# Substitutions in a nanobody against ribosomal protein uL22

The target is the bacterial large ribosomal subunit protein uL22.

Target sequence: MTVKAKTKNIGISVKKLRPYVNLIRGKKAVDALNMLSFMNSSPSETLIELIKSAMANAESSQYGVKEDLIISTIYADKSTTIRRWRARARGRAGTFNRPQSHIYVELKDENFIEGEE

Starting nanobody, numbered sequentially along the chain: DVQLVESGGGLVQAGGSLRVSCAASGRTASILDMGWFRQAPGKEREFVAAIYSVNGKTYYADSVKGRFTISRDSAKNTVYLQMNSLKPEDTAVYYCAAALYLSSSTVPLPSGYDYWGQGTQVTVSS

A model of the two together, with the target as the first chain:
């Protein structure tokens, strides 16, 4: 039904990622790549790589047409592994870990009919 | 801001081998899909080979399959075209090209590519 990709433990905070994630949600994947390519930032480059990975997964699965792929789902979450171990909840002085995120994306081609025809 | 620089062209006898390379530079160089085109005098630029940045999938024109191999050194943002069993009809200027994204339908089309190198001459004599 959809094609997925994700990345884990990205050294960019959810707060920094969220504006970019919100900008591209619902856009065609190719349009999102173009928009991000003009932004020249670490979050934009990370998202370009993630979107290209999802598009490559679609091609490998013979899913849809690359030009018709839409970013149907995308979100960034804080890493729960870092929170448990890194003790941000512990309140210790001298905390020095950078925020980390997981980013998840799904692409959909609304015209694609899987395996039935 | 993205620049592509080809090297390795030259003169070679029919049946011989030659390797050309293309180094990409600029902020997005590591994430470009890259390919090679060639243009013989009086002809339109034609697709030769391409390689995707994320999964390394390759594409070849039918005229070069089995003889040419495209490969990538991600650490150097450099793409290579190894040309074996060269024929006089392979004589052309070889251009490196790149795009942020290529689909299977745009891979063979010059209009699918955003960046181009200056070209390197490959001449195959009998």
């Amino acid at each position: 039904m959809t094609v997925k990709a994700k990345t884990k433990n990205i050294g960019i905070s959810v707060k920094k990622l969220r504006p970019y994630v919100n900008l591209i949600r619902g856009k065609k994947a190719v349009d999102a790549l173009n928009m991000l390519s003009f932004m020249n930032s670490s979050p934009s480059e990370t998202l370009i790589e993630l979107i290209k990975s999802a598009m490559a997964n679609a091609e490998s699965s013979q899913y849809g047409v690359k030009e018709d792929l839409i970013i149907s789902t995308i979100y960034a979450d804080k890493s729960t592994t870092i929170r448990r171990w890194r003790a941000r909840a512990r309140g210790r002085a001298g905390t020095f870990n950078r925020p980390q995120s997981h980013i998840y994306v799904e692409l959909k081609d609304e015209n694609f009919i899987e395996g039935e025809e | 801001d993205v620049q592509l620089v080809e090297s390795g062209g030259g003169l070679v006898q029919a049946g011989g081998s030659l390797r050309v390379s293309c180094a990409a530079s600029g902020r997005t160089a590591s994430i470009l899909d890259m390919g090679w085109f060639r243009q013989a005098p009086g002809k339109e630029r034609e697709f030769v080979a391409a390689i995707y940045s994320v999964n390394g999938k390759t594409y070849y024109a039918d005229s070069v399959k089995g003889r040419f191999t495209i490969s990538r050194d991600s650490a150097k943002n450099t793409v290579y075209l190894q040309m074996n069993s060269l024929k006089p009809e392979d004589t052309a200027v070889y251009y490196c090209a790149a795009a942020l994204y290529l689909s299977s339908s745009t891979v063979p089309l010059p209009s699918g590519y955003d960046y181009w190198g200056q070209g390197t001459q490959v001449t195959v004599s009998s």

All structures and binding effects here are computed, and would need experiments to confirm them.

## I to L at position 31, D to Q at 33, Y to V at 101, S to D at 103

Problem. In the binder's CDR1, I31 rests against target I48 and hydrogen-bonds through its backbone to target K52, with which binder D33 forms a salt bridge. In CDR3, Y101 lies against target M55 and K66, while S103 has no stable partner. What is the predicted binding outcome of these substitutions?

Solution. A reduction, so the starting design remains the running best. The variant cannot be placed reliably on the target. Losing the charge at 33 or the ring at 101 could be responsible, but neither is tested alone.

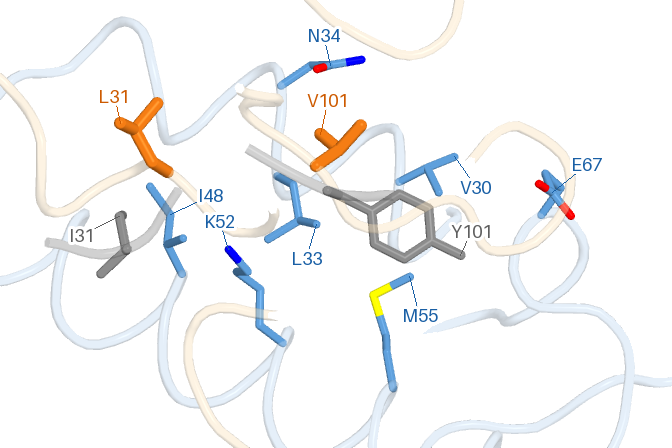
Y to V at 101 and I to L at 31, overlaid on the earlier pose near target I48, K52 and M55, with old side chains gray, new ones orange and target residues blue. Throughout, dashed lines are the polar contacts of just the one model drawn; the discussion ignores those that don't recur across predictions.

## T to I at position 28, S to R at 30, Y to F at 101, S to R at 105

Problem. Binder T28 and S30 in CDR1 and S105 in CDR3 make no lasting contact, while Y101 meets target M55 and K66. Is this variant predicted to bind less well than the running best?

Solution. No, better, and all four substitutions carry forward. Binder R30 forms salt bridges with target E45 and E49. F101 keeps the old contacts, adds target A56 and makes a backbone hydrogen bond to K66. Binder I28 grazes target S37 and I48, and R105 grazes V65. Charge pairing and a less polar ring plausibly help, though their shares cannot be separated.

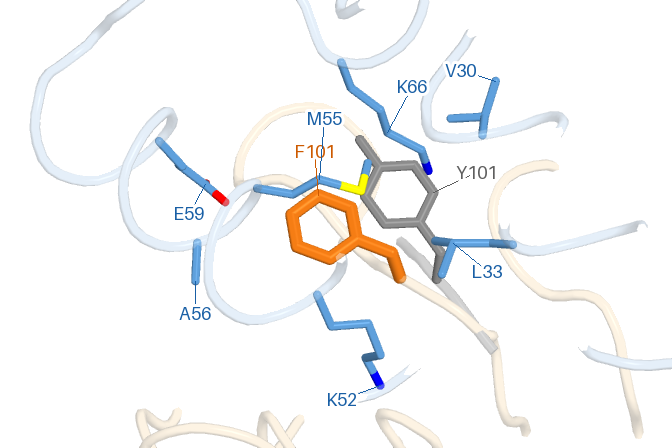
Y to F at 101, with target M55, A56 and K66.

## I to L at position 31

Problem. Binder I31 now touches target I48 and E49, with its backbone bonded to K52. Is predicted binding worse or better with leucine?

Solution. Much better, and this becomes the running best. L31 keeps those contacts and also reaches target E45. Leucine branches farther from the backbone than isoleucine, which may fit this helix face more closely. The substitution was also in the first variant, where its companions presumably masked any benefit.

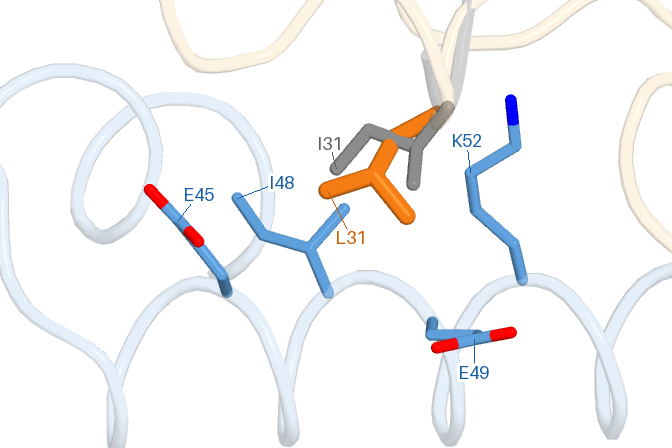
I to L at 31, with target E45, I48, E49 and K52.

## L to S at position 100, F to H at 101

Problem. In CDR3, binder L100 sits against target L33, N34 and S37, with a backbone bond to K52. Binder F101 contacts target V30, L33, M55 and K66. What is the predicted outcome of this pair?

Solution. A large reduction. S100 keeps the backbone bond and hydrogen-bonds to target N34 but gives up the packing, and H101 loses M55. Binder K57 gains a salt bridge to target E59, while binder S104 loses its backbone bond to E59 and R105 its salt bridge to E67. Polar side chains probably cover this largely hydrophobic patch poorly.

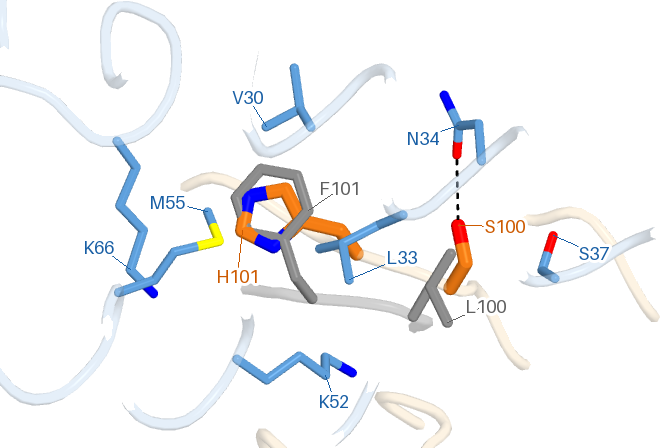
L to S at 100 and F to H at 101, with target L33, N34, S37 and M55.

## P to E at position 110

Problem. Binder P110, in CDR3, has no persistent target contact. Is the glutamate variant expected to bind less well than the running best?

Solution. Yes, less well. E110 finds no partner either, so contacts do not explain the result. Proline may help hold the loop in shape.

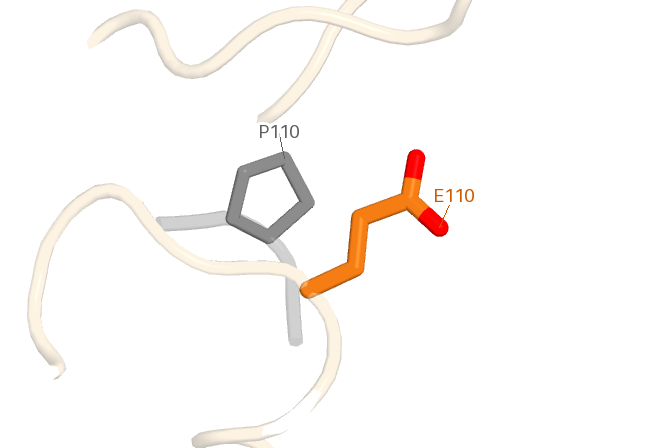
P to E at 110, with no target residue near enough to draw.

## N to K at position 55

Problem. Binder N55, in CDR2, only brushes target A56 and S60. Is predicted binding worse or better with lysine?

Solution. Much worse, with no dependable pose. A long, charged side chain may fit badly here, or asparagine may support the loop's turn.

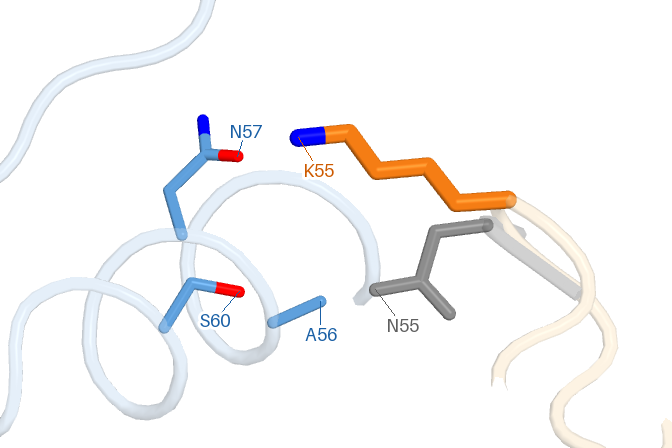
N to K at 55, overlaid on the earlier pose near target A56, N57 and S60.

## V to L at position 54

Problem. Binder V54, in CDR2, leans on target K52 and S53. What is the predicted outcome of leucine?

Solution. No meaningful shift, so valine stays. L54 retains only target K52. Binder R30 gains a salt bridge to target E45 and F101 reaches K52, while binder S103 leaves K66. These changes may cancel out.

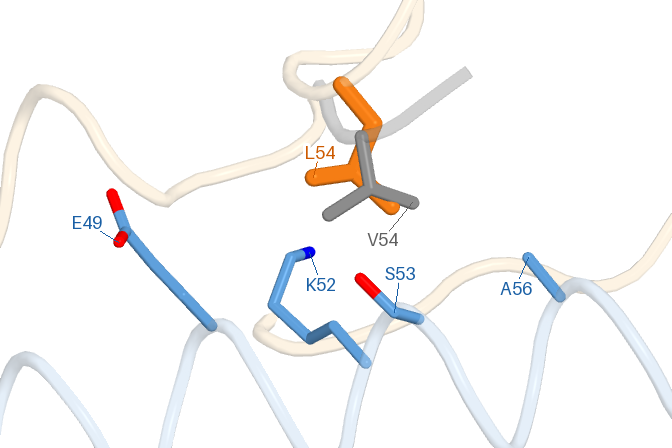
V to L at 54, with target K52, S53 and A56.

## T to V at position 106

Problem. Binder T106, in CDR3, lightly touches target E67. Is the valine variant predicted to bind less well than the running best?

Solution. Yes, less well. V106 loses that touch, although binder R30 gains a salt bridge to target E45. Valine has nearly threonine's shape without the hydroxyl, so a polar group may be preferable beside the glutamate.

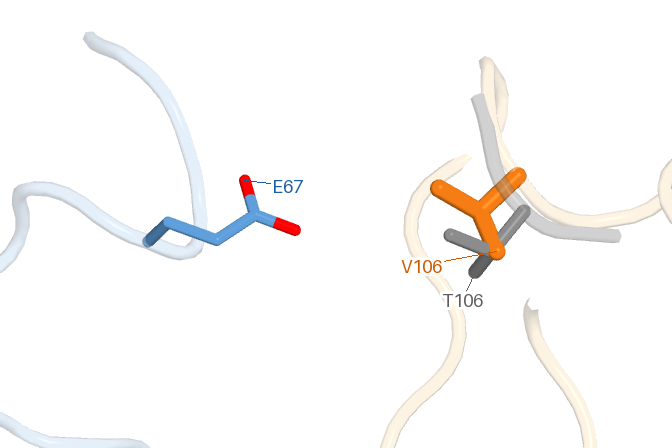
T to V at 106, with target E67.

## A to Y at position 99, F to E at 101

Problem. In CDR3, binder A99 just reaches target K52, and F101 covers target V30, L33, M55 and K66. Is predicted binding worse or better with these substitutions?

Solution. Much worse, and no reliable pose emerges. Glutamate would put a charge on a hydrophobic patch, and tyrosine might crowd target K52. Either or both could be the cause.

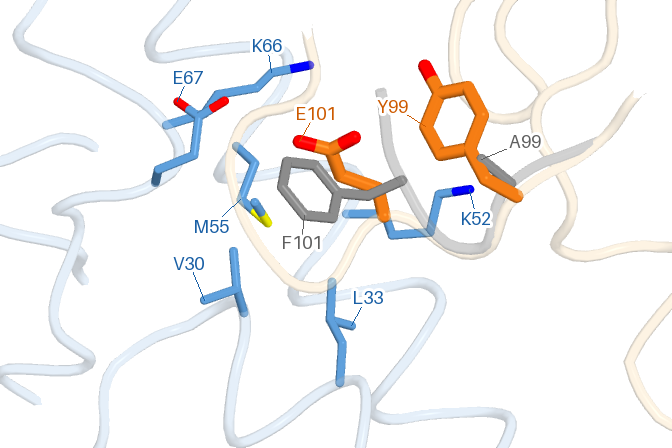
A to Y at 99 and F to E at 101, overlaid on the earlier pose near target L33, K52 and M55.

## V to L at position 54, L to W at 100

Problem. Binder V54 meets target K52 and S53. Binder L100 meets target L33, N34 and S37, and its backbone bonds to K52. What is the predicted outcome?

Solution. A large reduction, leaving the binder's placement uncertain. Since leucine at 54 was neutral alone, suspicion falls on the bulky tryptophan, or on the combination.

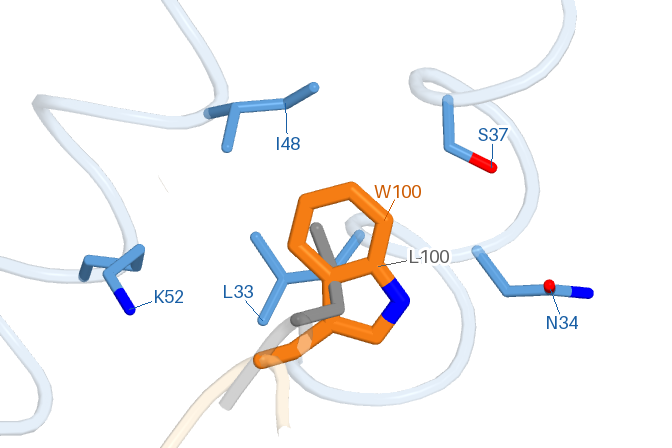
L to W at 100, with target L33, N34, S37 and K52.

## L to M at position 31, Y to A at 52

Problem. Binder L31 lies along target E45, I48 and E49, with a backbone bond to K52. Binder Y52, in CDR2, both packs against and hydrogen-bonds to target E59. Is this variant expected to bind less well than the running best?

Solution. No, about as well, and the running best stands. M31 preserves leucine's contacts, A52 loses target E59, and binder R30 gains a salt bridge to E45. Flexible methionine seems an adequate stand-in, and the tyrosine may be dispensable, though offsetting effects are possible.

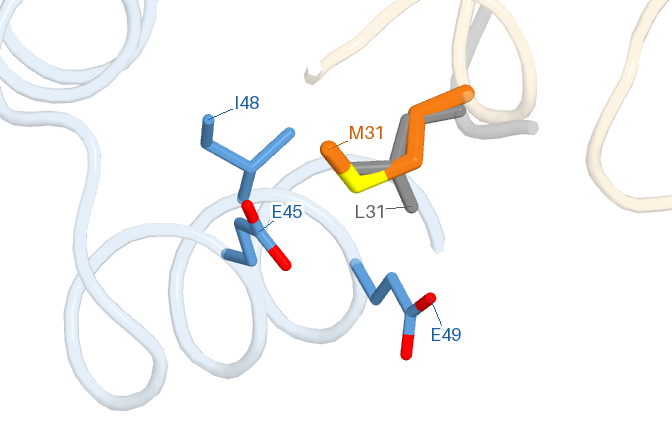
L to M at 31, with target E45, I48 and E49.

## R to N at position 30, Y to F at 52

Problem. Binder R30 forms a salt bridge with target E49, and Y52 packs and hydrogen-bonds with target E59. Is predicted binding worse or better with these substitutions?

Solution. Worse. Neither new residue holds a target contact. The previous variant tolerated losing the tyrosine, so the likelier cause is that short, neutral asparagine cannot replace the salt bridge.

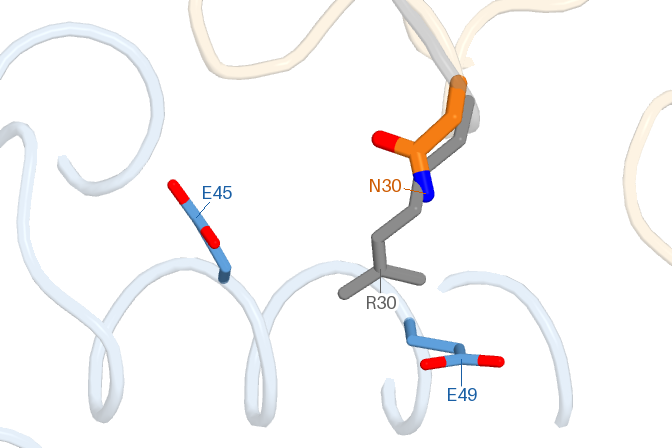
R to N at 30, with target E45 and E49.

## R to L at position 27, V to L at 54, L to W at 100, T to K at 106

Problem. Binder R27, in CDR1, touches target N40, and V54 touches K52 and S53. Binder L100 contacts target L33, N34, S37 and K52, and T106 skims E67. What is the predicted outcome?

Solution. A reduction. L27 and K106 keep the old contacts, but L54 loses target S53 and W100 loses N34. Binder I28 and R30 gain contacts with target E45, while S103 loses K66 and R105 its salt bridge to E67. Tryptophan can evidently be accommodated in this model, but may displace CDR3; the substitutions cannot be judged separately.

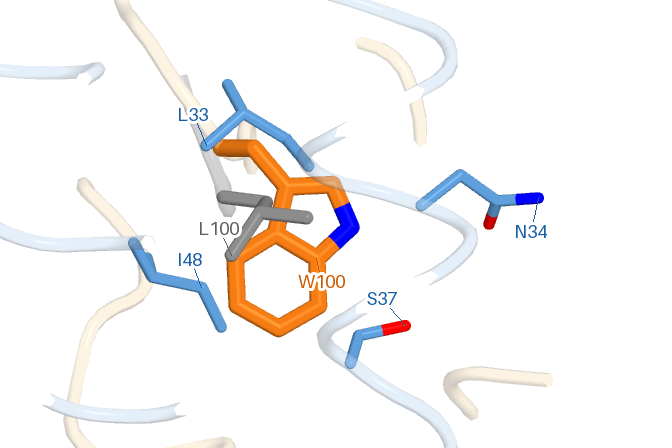
L to W at 100, with target L33, N34, S37 and I48.

## Y to L at position 52, D to G at 114

Problem. Binder Y52 rests on target E59 and hydrogen-bonds to it, while D114, in CDR3, has no regular partner. Is this variant predicted to bind less well than the running best?

Solution. No, better, and both substitutions carry forward. Neither new residue holds a target contact, but binder V54 now reaches target A56. The loops may settle more favorably, although the contacts say little about why, or which substitution matters.

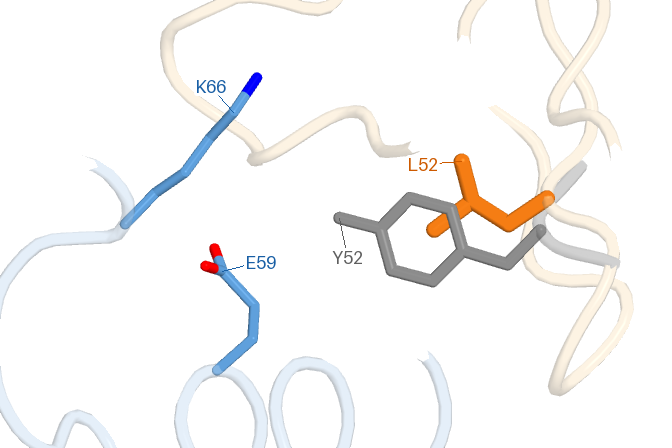
Y to L at 52, with target E59 and K66.

## V to G at position 107

Problem. Binder V107, in CDR3, makes no stable target contact. Is predicted binding worse or better with glycine?

Solution. Worse. G107 also lacks a partner. Binder L100 picks up target N34, while V54 loses A56. Glycine may loosen CDR3 and shift the neighboring loop.

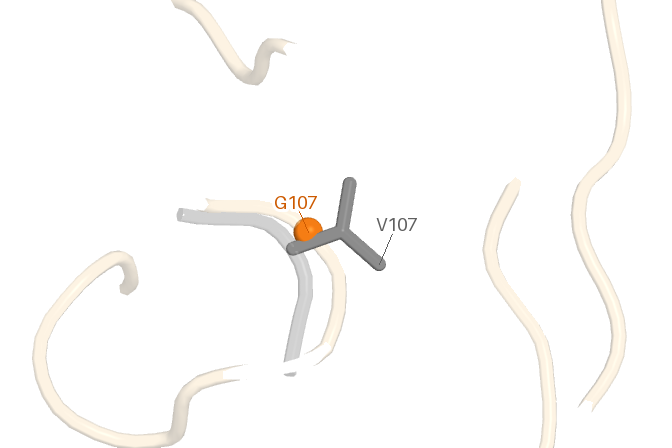
V to G at 107, with no target residue within drawing range.

## L to F at position 31, S to A at 104, T to S at 106, V to G at 107

Problem. Binder L31 contacts target E45, I48 and E49 and bonds to K52. In CDR3, S104 hydrogen-bonds to target E59 through backbone and side chain, T106 brushes K66 and E67, and V107 has no partner. What is the predicted outcome?

Solution. A large reduction. F31 keeps the old contacts and adds packing with target K52, but A104 loses E59, S106 only grazes E67, and G107 remains without contact. Glycine at 107 was already unfavorable alone, and the lost hydrogen bonds probably add to the cost. Phenylalanine's own effect is unresolved.

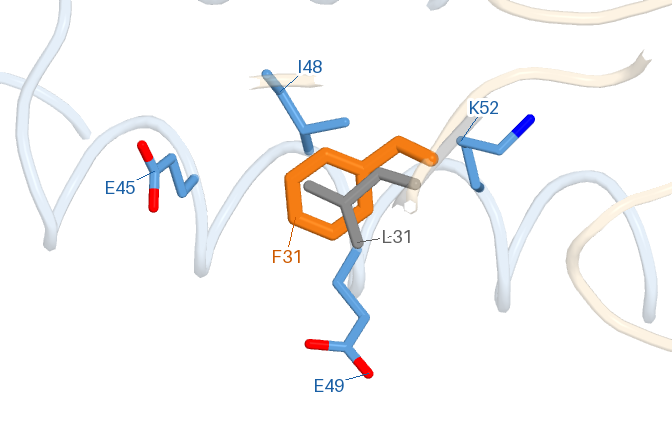
L to F at 31, with target E45, I48, E49 and K52.

## The final design and what the target favors

The best design overall combines T to I at position 28, S to R at 30, I to L at 31, Y to L at 52, Y to F at 101, S to R at 105 and D to G at 114. It is predicted to bind far better than the start, with a confidently modelled interface.

Final sequence: DVQLVESGGGLVQAGGSLRVSCAASGRIARLLDMGWFRQAPGKEREFVAAILSVNGKTYYADSVKGRFTISRDSAKNTVYLQMNSLKPEDTAVYYCAAALFLSSRTVPLPSGYGYWGQGTQVTVSS

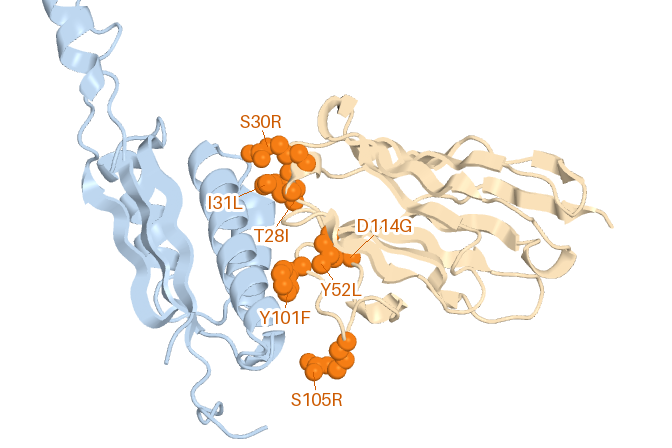
The whole final complex, with the target pale blue, the binder pale orange and side chains that differ from the start as orange spheres.

The predictions favor a binder organized around target K52, on a helix. It receives a salt bridge from binder D33, a hydrogen bond from S53 and backbone bonds from L31 and L100, while V54 packs against it.

Around this center, they favor hydrophobic side chains of fitting size: leucine at binder 31 against target E45, I48 and E49, leucine at 100 against L33 and S37, and phenylalanine at 101 against M55, A56 and K66. Leucine at 31 is the only improvement shown in isolation.

The target's glutamates suit positive or polar partners. Binder R27 pairs with target E45, R30 with E49 and R105 with E67, while binder S104 hydrogen-bonds to E59.

The predictions argue against lysine at binder 55, valine at 106, and replacing V107 with glycine or P110 with glutamate, even though those last two positions make no steady contact. Less certainly, because they come only in combinations, they disfavor small or polar replacements at 100 and 101, tryptophan at 100, and removing the charge at 30 or 33.